The target is a bacterial HepT-like domain-containing protein.

Target sequence: MDSGVKRKIEFEITQLDQLLSDAEPLLALCKIKVPDFVELSAAALCLHSFYNGVENILLLIVKQIDAEIPIGDKWHKKLLDRAFEQTNLRTAVFREDFKEKISEYLNFRHFVRHAYSFKLKWTEIEDLVVNMEEIWAVLKEELNLFMKNN

Starting minibinder sequence: DIKRYLSLLMIIAKLLLEEIEEEDDEDPPVIKSFISMLRKALEVFAEESDEEQEEEIKELEEIVEELEERLENN

Structure prediction before any mutation:
């Protein structure tokens, strides 16, 4: 893998680390109490920014190694699906056993589309918010291994 | 603490603005929902904040206004 691409991926990892570091007090609070409206809104926005950052990393990988990015209506899902595929050019980015959990973060976008009137309920996003830091730690380990092997 | 969340929302609003500038194929209804969340949170801060937070609230208001303008021009 080109060293310029590795540096871009490392930059995006740093941005995600910073996001979660800044969000740490909110995420800790959400583990011990039900968030109020402002806290819930911030958590939802954090979930979006988190997945968008992961997705930007996947876009870098598929653009630079696979030389083709997904397009069309379901490109977000196609992109995520590619992260679990081994190809002639690269190993899988993430292990298959994380696919269902990571997909839940993608699916949050579809849920927000239907929550147009801000009827978001804590019970609907609680698992995503509470587990976000652990998921990022796992994904970051997988990304580091991927960069080492490719 | 209201000050802590205001700072976090400012960071997230700036990230959302960068996202919109870099992505041409975002789903407008999804983006509109996130901007509306920011707008409503800002309204809560404006009602509950004191004079120490006026500068930060004004800065967040400017970013939210820019996000809203971006949606109108798309």
């Amino acid at each position: 893998m080109d060293s310029g691409v590795k540096r871009k991926i490392e930059f995006e990892i740093t941005q995600l680390d910073q996001l979660l570091s800044d969000a740490e007090p909110l995420l800790a609070l959400c583990k011990i109490k039900v968030p109020d409206f402002v806290e819930l809104s911030a958590a939802a926005l954090c979930l979006h920014s988190f997945y968008n950052g992961v997705e930007n990393i996947l876009l870098l990988i598929v653009k630079q190694i696979d030389a083709e990015i997904p397009i069309g209506d379901k490109w977000h899902k196609k992109l995520l699906d590619r992260a679990f595929e081994q190809t002639n050019l690269r190993t899988a980015v993430f292990r298959e056993d994380f696919k269902e959990k990571i997909s839940e973060y993608l699916n949050f976008r579809h849920f927000v589309r239907h929550a147009y009137s801000f009827k978001l309920k804590w019970t609907e996003i609680e698992d995503l918010v509470v587990n976000m830091e652990e998921i990022w730690a796992v994904l970051k380990e997988e990304l580091n291994l991927f960069m080492k092997n490719n | 603490d209201i000050k802590r969340y205001l700072s976090l929302l400012m960071i997230i609003a700036k990230l959302l603005l960068e996202e919109i500038e870099e992505e041409d194929d975002e789903d407008p209804p999804v983006i509109k929902s996130f901007i509306s969340m920011l707008r409503k949170a800002l309204e809560v801060f404006a009602e509950e904040s004191d004079e120490e937070q006026e500068e930060e609230i004004k800065e967040l208001e400017e970013i939210v206004e820019e996000l809203e303008e971006r949606l109108e021009n798309n």

All structures and outcomes here are computed rather than measured, and may not reflect real binding.

## Mutant 1: R4Y and L8P

In the binder's first helix, Arg4 rests on the target's Pro25, and Leu8 lies against its Asp22, Ala23 and Leu26. Compared with the starting design, which is the template, the mutant shows a predicted loss of affinity. No reliable bound arrangement emerges. Proline lacks the amide hydrogen a helix needs and is the likelier culprit, though the edits are not separated.

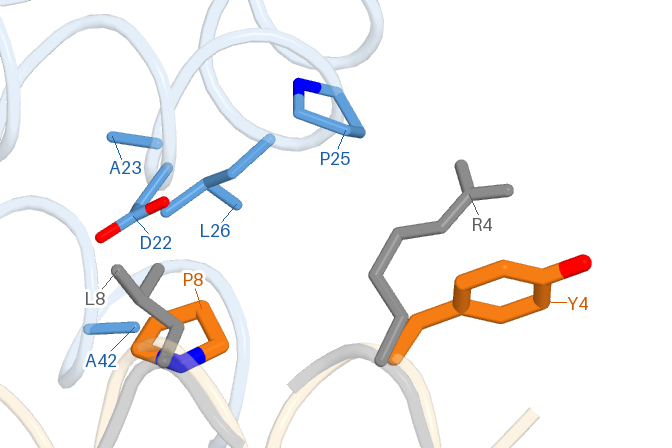
R4Y and L8P, laid onto the template's pose near target Asp22, Ala23, Pro25 and Leu26, with old side chains gray, new ones orange and target residues blue. Here and below, any dashes link polar atoms that lie close in one sampled model; the text follows the consensus of the predictions, so the two can differ.

## Mutant 2: E18K

Glu18, also in the binder's first helix, makes no lasting contact with the target. The predicted effect of E18K on binding is detrimental. The complex becomes uncertain, and the contacts do not explain why this charge reversal matters.

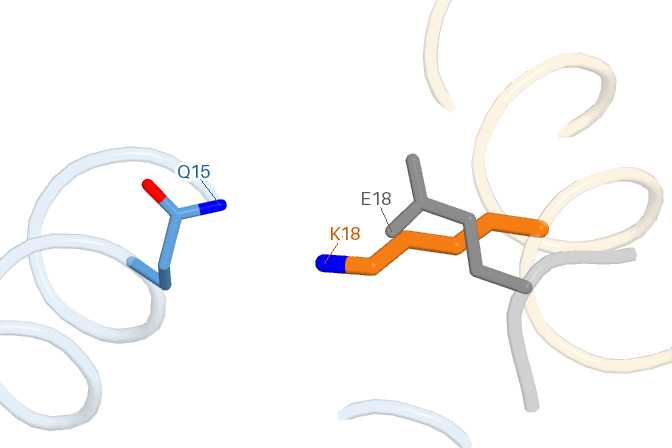
E18K with target Gln15.

## Mutant 3: L9I and I12M

On the binder's first helix, Leu9 touches target Ala42, and Ile12 touches target Leu45 and Cys46. In modelled binding, the mutant is greatly improved, and it becomes the template.

Ile9 stays on Ala42, while Met12 keeps its predecessor's partners and also reaches target Leu19 and Ala42. Binder Ile11 leaves target Asp22, and binder Glu26 loses its salt bridge to target Arg109. The longer, flexible methionine may fill this nonpolar patch better, although Ile9 could share the credit.

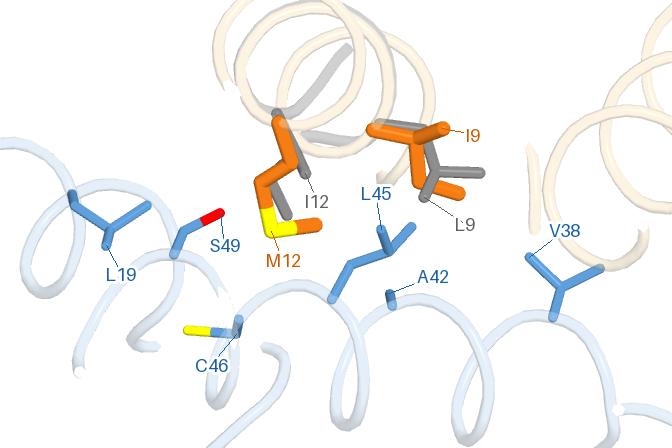
L9I and I12M with target Leu19, Ala42, Leu45 and Cys46.

## Mutant 4: M12Y and E23D

Binder Met12 covers target Leu19, Ala42, Leu45 and Cys46, while Glu23, in the binder's loop, only grazes target Trp75. Together, M12Y and E23D yield a binder predicted to be tighter, and both are carried forward.

Tyr12 covers the same patch, and Asp23 remains marginal. Binder Ile9 now also meets target Leu45, and binder Asp27 adds a salt bridge to target Arg109. A broad, rigid ring plausibly suits the patch, but a contribution from the loop edit cannot be excluded.

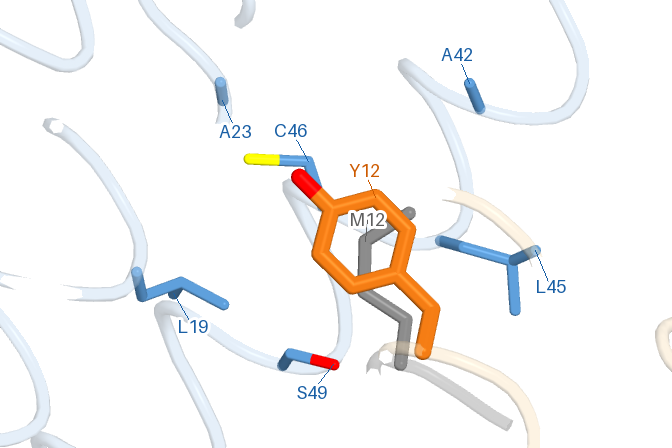
M12Y with target Leu19, Ala42, Leu45 and Cys46.

## Mutant 5: L8I and D27Y

Binder Leu8 sits on target Asp22, Ala23 and Leu26, and the loop's Asp27 pairs with target Arg109 and Arg113. In this mutant, the binder's predicted hold is much weaker. No dependable pose is found. Tyrosine cannot form the salt bridges, and isoleucine branches closer to the backbone than leucine, so either edit could be responsible.

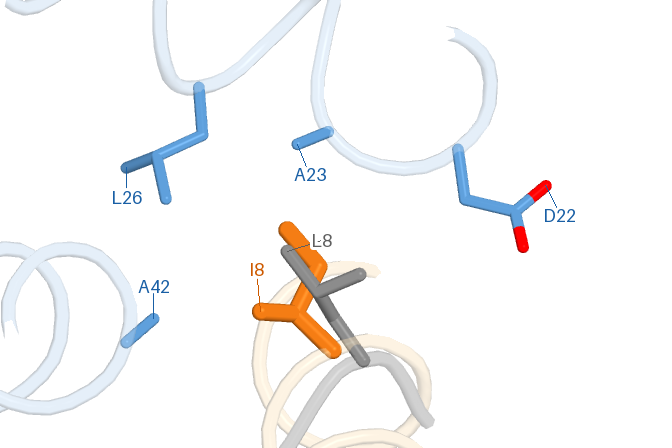
L8I, laid onto the template's pose near target Asp22, Ala23 and Leu26.

## Mutant 6: Y12L and D27S

Binder Tyr12 spans target Leu19, Ala42, Leu45 and Cys46, while binder Asp27 bridges target Arg109 and Arg113. Predicted affinity is severely compromised.

Leu12 falls short of Leu19, and Ser27 only brushes target His76 and Arg109. Binder Leu38 replaces Ile9 against target Leu45. Reduced nonpolar coverage and lost charge pairing are both plausible causes.

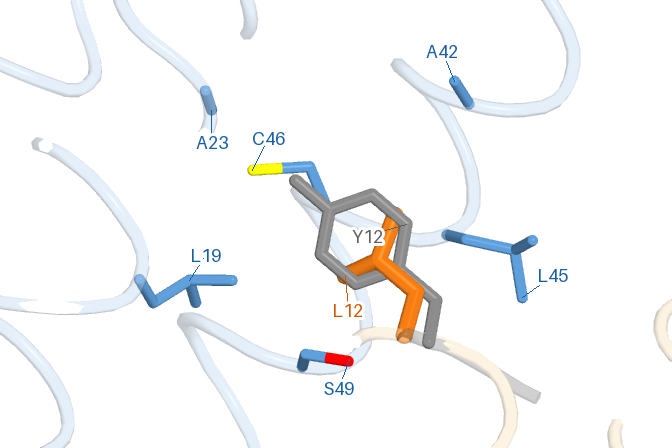
Y12L with target Leu19, Ala42, Leu45 and Cys46.

## Mutant 7: I9L and F34L

Binder Ile9 touches target Ala42 and Leu45, and Phe34, in the binder's second helix, lies against target Ala44, Leu45, His48 and Val112. Relative to the template, the mutant shows a computed loss of affinity.

Leu9 gives up Leu45, and Leu34 gives up Ala44 and Val112. Binder Arg4 and Leu38 gain contacts, but binder Asp27 parts from target Arg109 and binder Met37 from target Ser41. Both leucines seem to fill their sites less completely than the residues they replace.

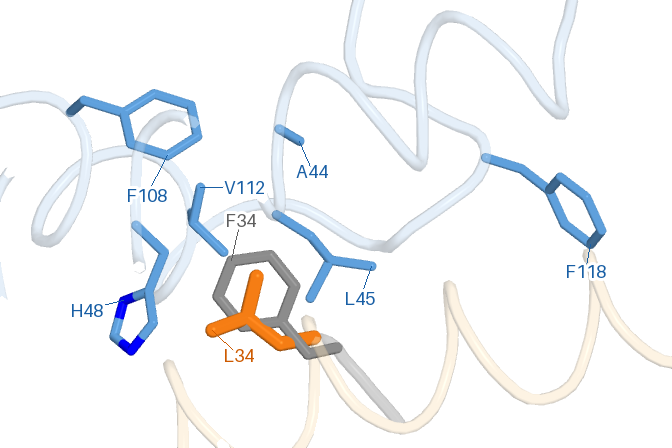
F34L with target Ala44, Leu45, His48 and Val112.

## Mutant 8: L8R and K40R

Binder Leu8 contacts target Asp22, Ala23 and Leu26. In the second helix, Lys40 leans on target Phe37 and hydrogen-bonds to the backbone of target Ser117. The expected effect on binding is strongly detrimental.

The binder can no longer be placed with confidence. K40R preserves charge, whereas L8R puts a charge beside alanine and leucine, which makes it the more suspect edit despite the nearby Asp22.

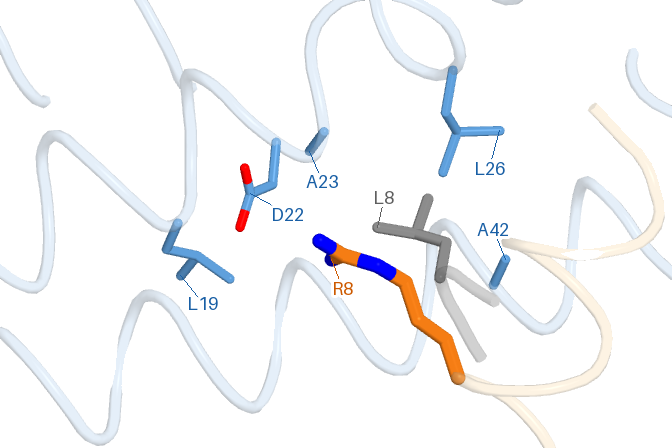
L8R with target Asp22, Ala23 and Leu26.

## Mutant 9: L8Y

Here only binder Leu8 changes, in its site among target Asp22, Ala23 and Leu26. In predicted binding, the mutant is impaired.

Tyr8 retains Leu26 and hydrogen-bonds to the backbone of Asp22, but no longer nestles against Asp22 and Ala23. The new bond apparently does not repay the loss of leucine's close fit.

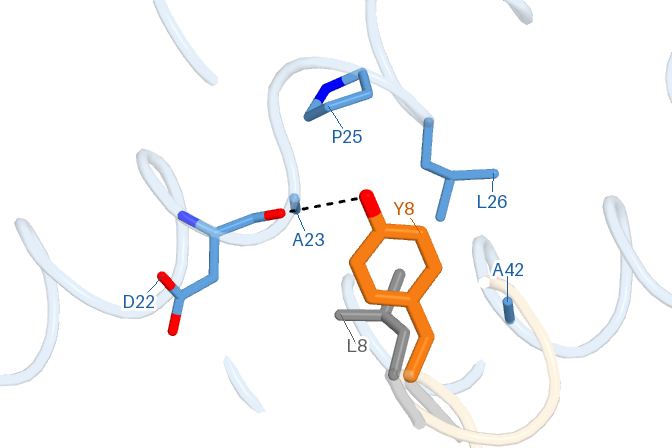
L8Y with target Asp22, Ala23 and Leu26.

## Mutant 10: A41L

Ala41, in the binder's second helix, scarcely reaches target Phe37. A41L yields a tighter binder in the prediction, and this mutant becomes the template.

Leu41 settles against target Phe37, Val38 and Ser41. Binder Val44 shifts from Val38 to Phe37, and binder Arg4 meets target Pro25. The gain comes even though binder Glu19 packs less against target His48 and binder Asp27 loses its bridge to target Arg109. Leucine probably fills a largely nonpolar space that alanine leaves empty.

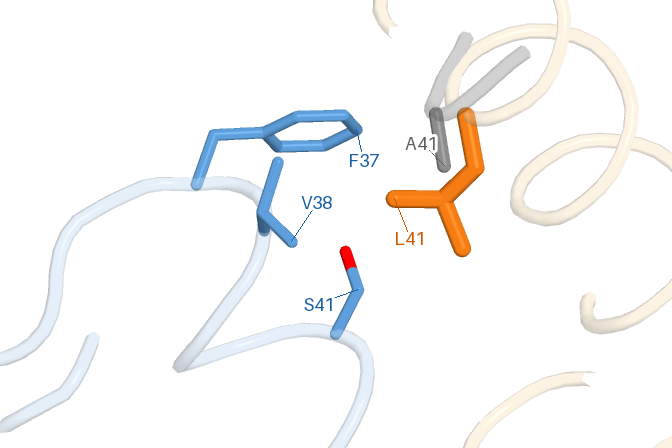
A41L with target Phe37, Val38 and Ser41.

## Mutant 11: M37I

Met37, in the binder's second helix, touches target Ser41 and Leu45. With M37I, the binder's predicted hold is essentially unchanged, and the template keeps methionine.

Ile37 retains Ser41 but not Leu45, and binder Arg4 leaves target Pro25. These contacts appear to contribute little in this setting.

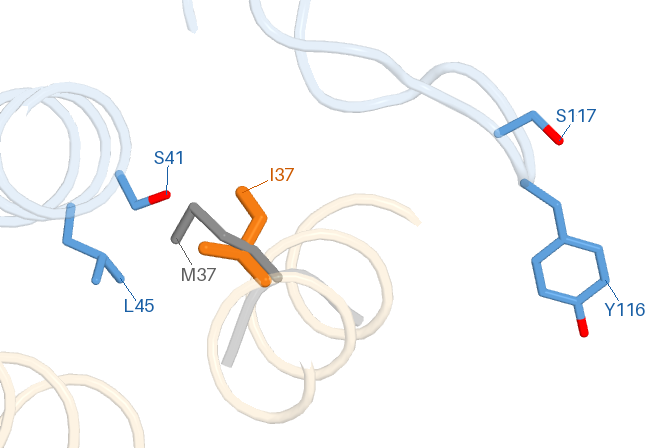
M37I with target Ser41 and Leu45.

## Mutant 12: F34Y and L38D

Binder Phe34 rests on target Ala44, Leu45, His48 and Val112, while Leu38, a helical turn away, just skims Leu45. Computed affinity is heavily compromised.

Tyr34 loses Ala44, and Asp38 remains at the edge of Leu45. The first helix suffers too: Arg4 and Ile9 lose packing, and Tyr5 loses its hydrogen bond to target Glu39. Both edits bring polar groups to a mostly nonpolar face, where shedding water is likely to be costly, especially for aspartate.

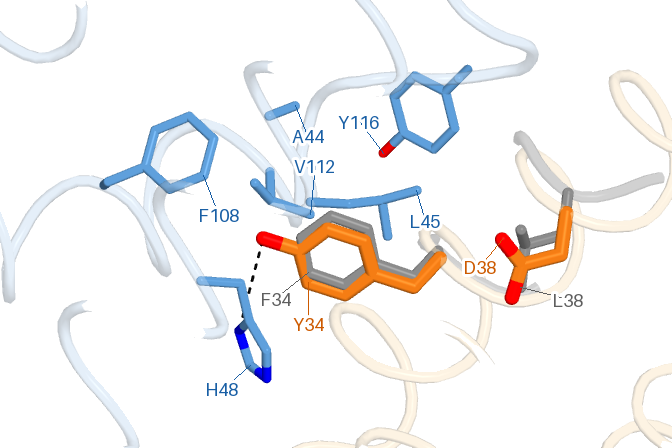
F34Y and L38D with target Ala44, Leu45, His48 and Val112.

## Mutant 13: L8Y and M37I

Binder Leu8 lies on target Asp22, Ala23 and Leu26, and binder Met37 on target Ser41 and Leu45. Against the template, the mutant shows a large predicted loss of affinity.

Ile37 keeps methionine's partners. Tyr8 turns toward target Leu19, Ala23 and Cys46, hydrogen-bonding to the Cys46 backbone. Binder Tyr12 leaves Leu19 and bonds to target His48, while binder Ile9 loses target Ala42. Since M37I alone is neutral, the likely problem is Tyr8, which here seems to crowd its neighbors.

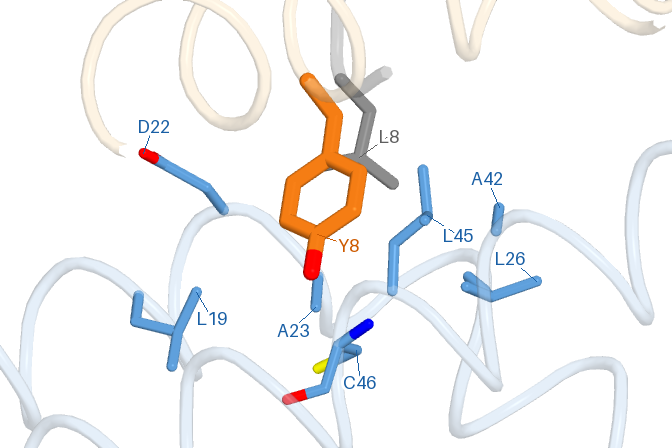
L8Y with target Leu19, Asp22, Ala23, Leu26 and Cys46.

## Mutant 14: E19M and M37I

Glu19, in the binder's first helix, hydrogen-bonds to target His48, touches Asn52 and forms a salt bridge with Arg109. Binder Met37 contacts target Ser41 and Leu45. The modelled effect on binding is sharply detrimental.

Met19 keeps only Asn52, and Ile37 only Ser41. Binder Tyr12 picks up His48, but binder Tyr5 loses target Val38 and its bond to Glu39. Given that M37I is tolerated alone, the loss probably stems from removing a carboxylate well matched to its histidine and arginine partners.

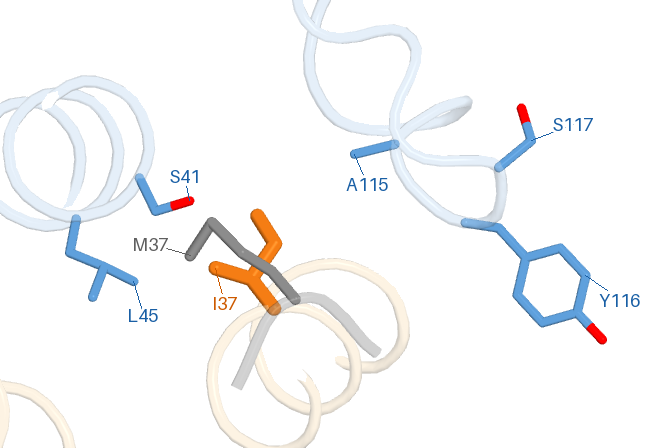
M37I with target Ser41 and Leu45.

## Mutant 15: L8Y

Tyrosine again replaces binder Leu8 beside target Asp22, Ala23 and Leu26, now as the sole edit to the Leu41 template. In expected binding, the mutant is impaired.

Tyr8 touches only Leu26, and binder Ser33 no longer packs against target Val112. The ring adopts differing contacts across mutants without recovering leucine's full set, which suggests a poor match in shape.

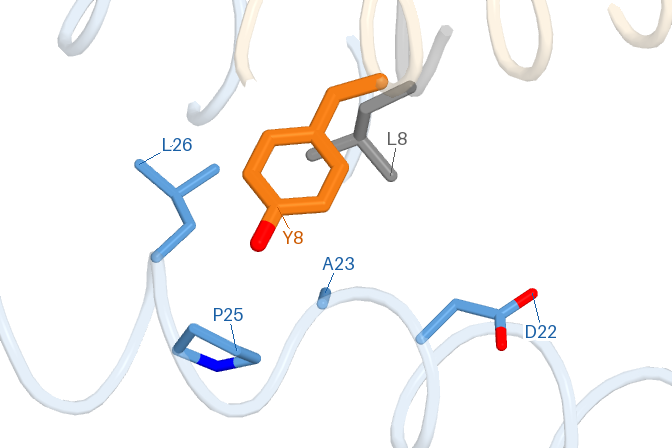
L8Y with target Asp22, Ala23 and Leu26.

## Mutant 16: L8I and L41M

Binder Leu8 meets target Asp22, Ala23 and Leu26, and binder Leu41 meets target Phe37, Val38 and Ser41. These edits yield a binder predicted to be much looser.

Met41 keeps the same partners, but Ile8 misses Leu26. Despite some new contacts elsewhere, binder Ile9 loses target Leu45 and binder Tyr12 loses target Ala42. Isoleucine's branching may unsettle the first helix's fit, though methionine's flexibility could also carry a cost.

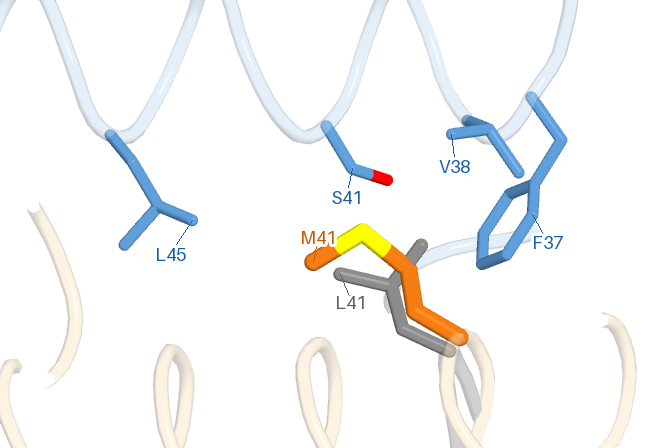
L41M with target Phe37, Val38 and Ser41.

## What the target asks of a binder

The best design is mutant 10, which carries L9I, I12Y, E23D and A41L. It has a confidently modelled interface and is predicted to bind far better than the starting design.

Final sequence: DIKRYLSLIMIYAKLLLEEIEEDDDEDPPVIKSFISMLRKLLEVFAEESDEEQEEEIKELEEIVEELEERLENN

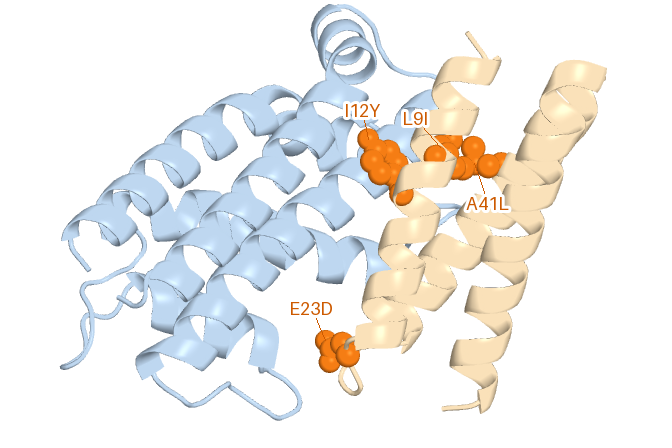
The final complex, with the target pale blue, the binder pale orange and side chains that differ from the start as orange spheres.

The predictions favor two helices that closely cover the target's nonpolar surface. On the binder's first helix, they favor leucine at position 8 against target Ala23 and Leu26, isoleucine at 9 against Ala42 and Leu45, and a large side chain such as tyrosine at 12, reaching from Leu19 to Cys46. On the second, they favor phenylalanine at 34 between target Leu45 and Val112, and leucine at 41 against Phe37 and Val38. Position 37 accepts methionine or isoleucine.

Beside this surface, the predictions favor acidic binder residues: Glu19 facing target His48 and Arg109, and Asp27 facing target Arg113. They disfavor removing those charges, reversing the charge at 18, shrinking 12 or 34, adding polarity at 34 and 38, and every replacement tried for Leu8. Only A41L, L8Y, E18K and M37I are tested alone, so the other preferences are inferred from paired edits and are less certain.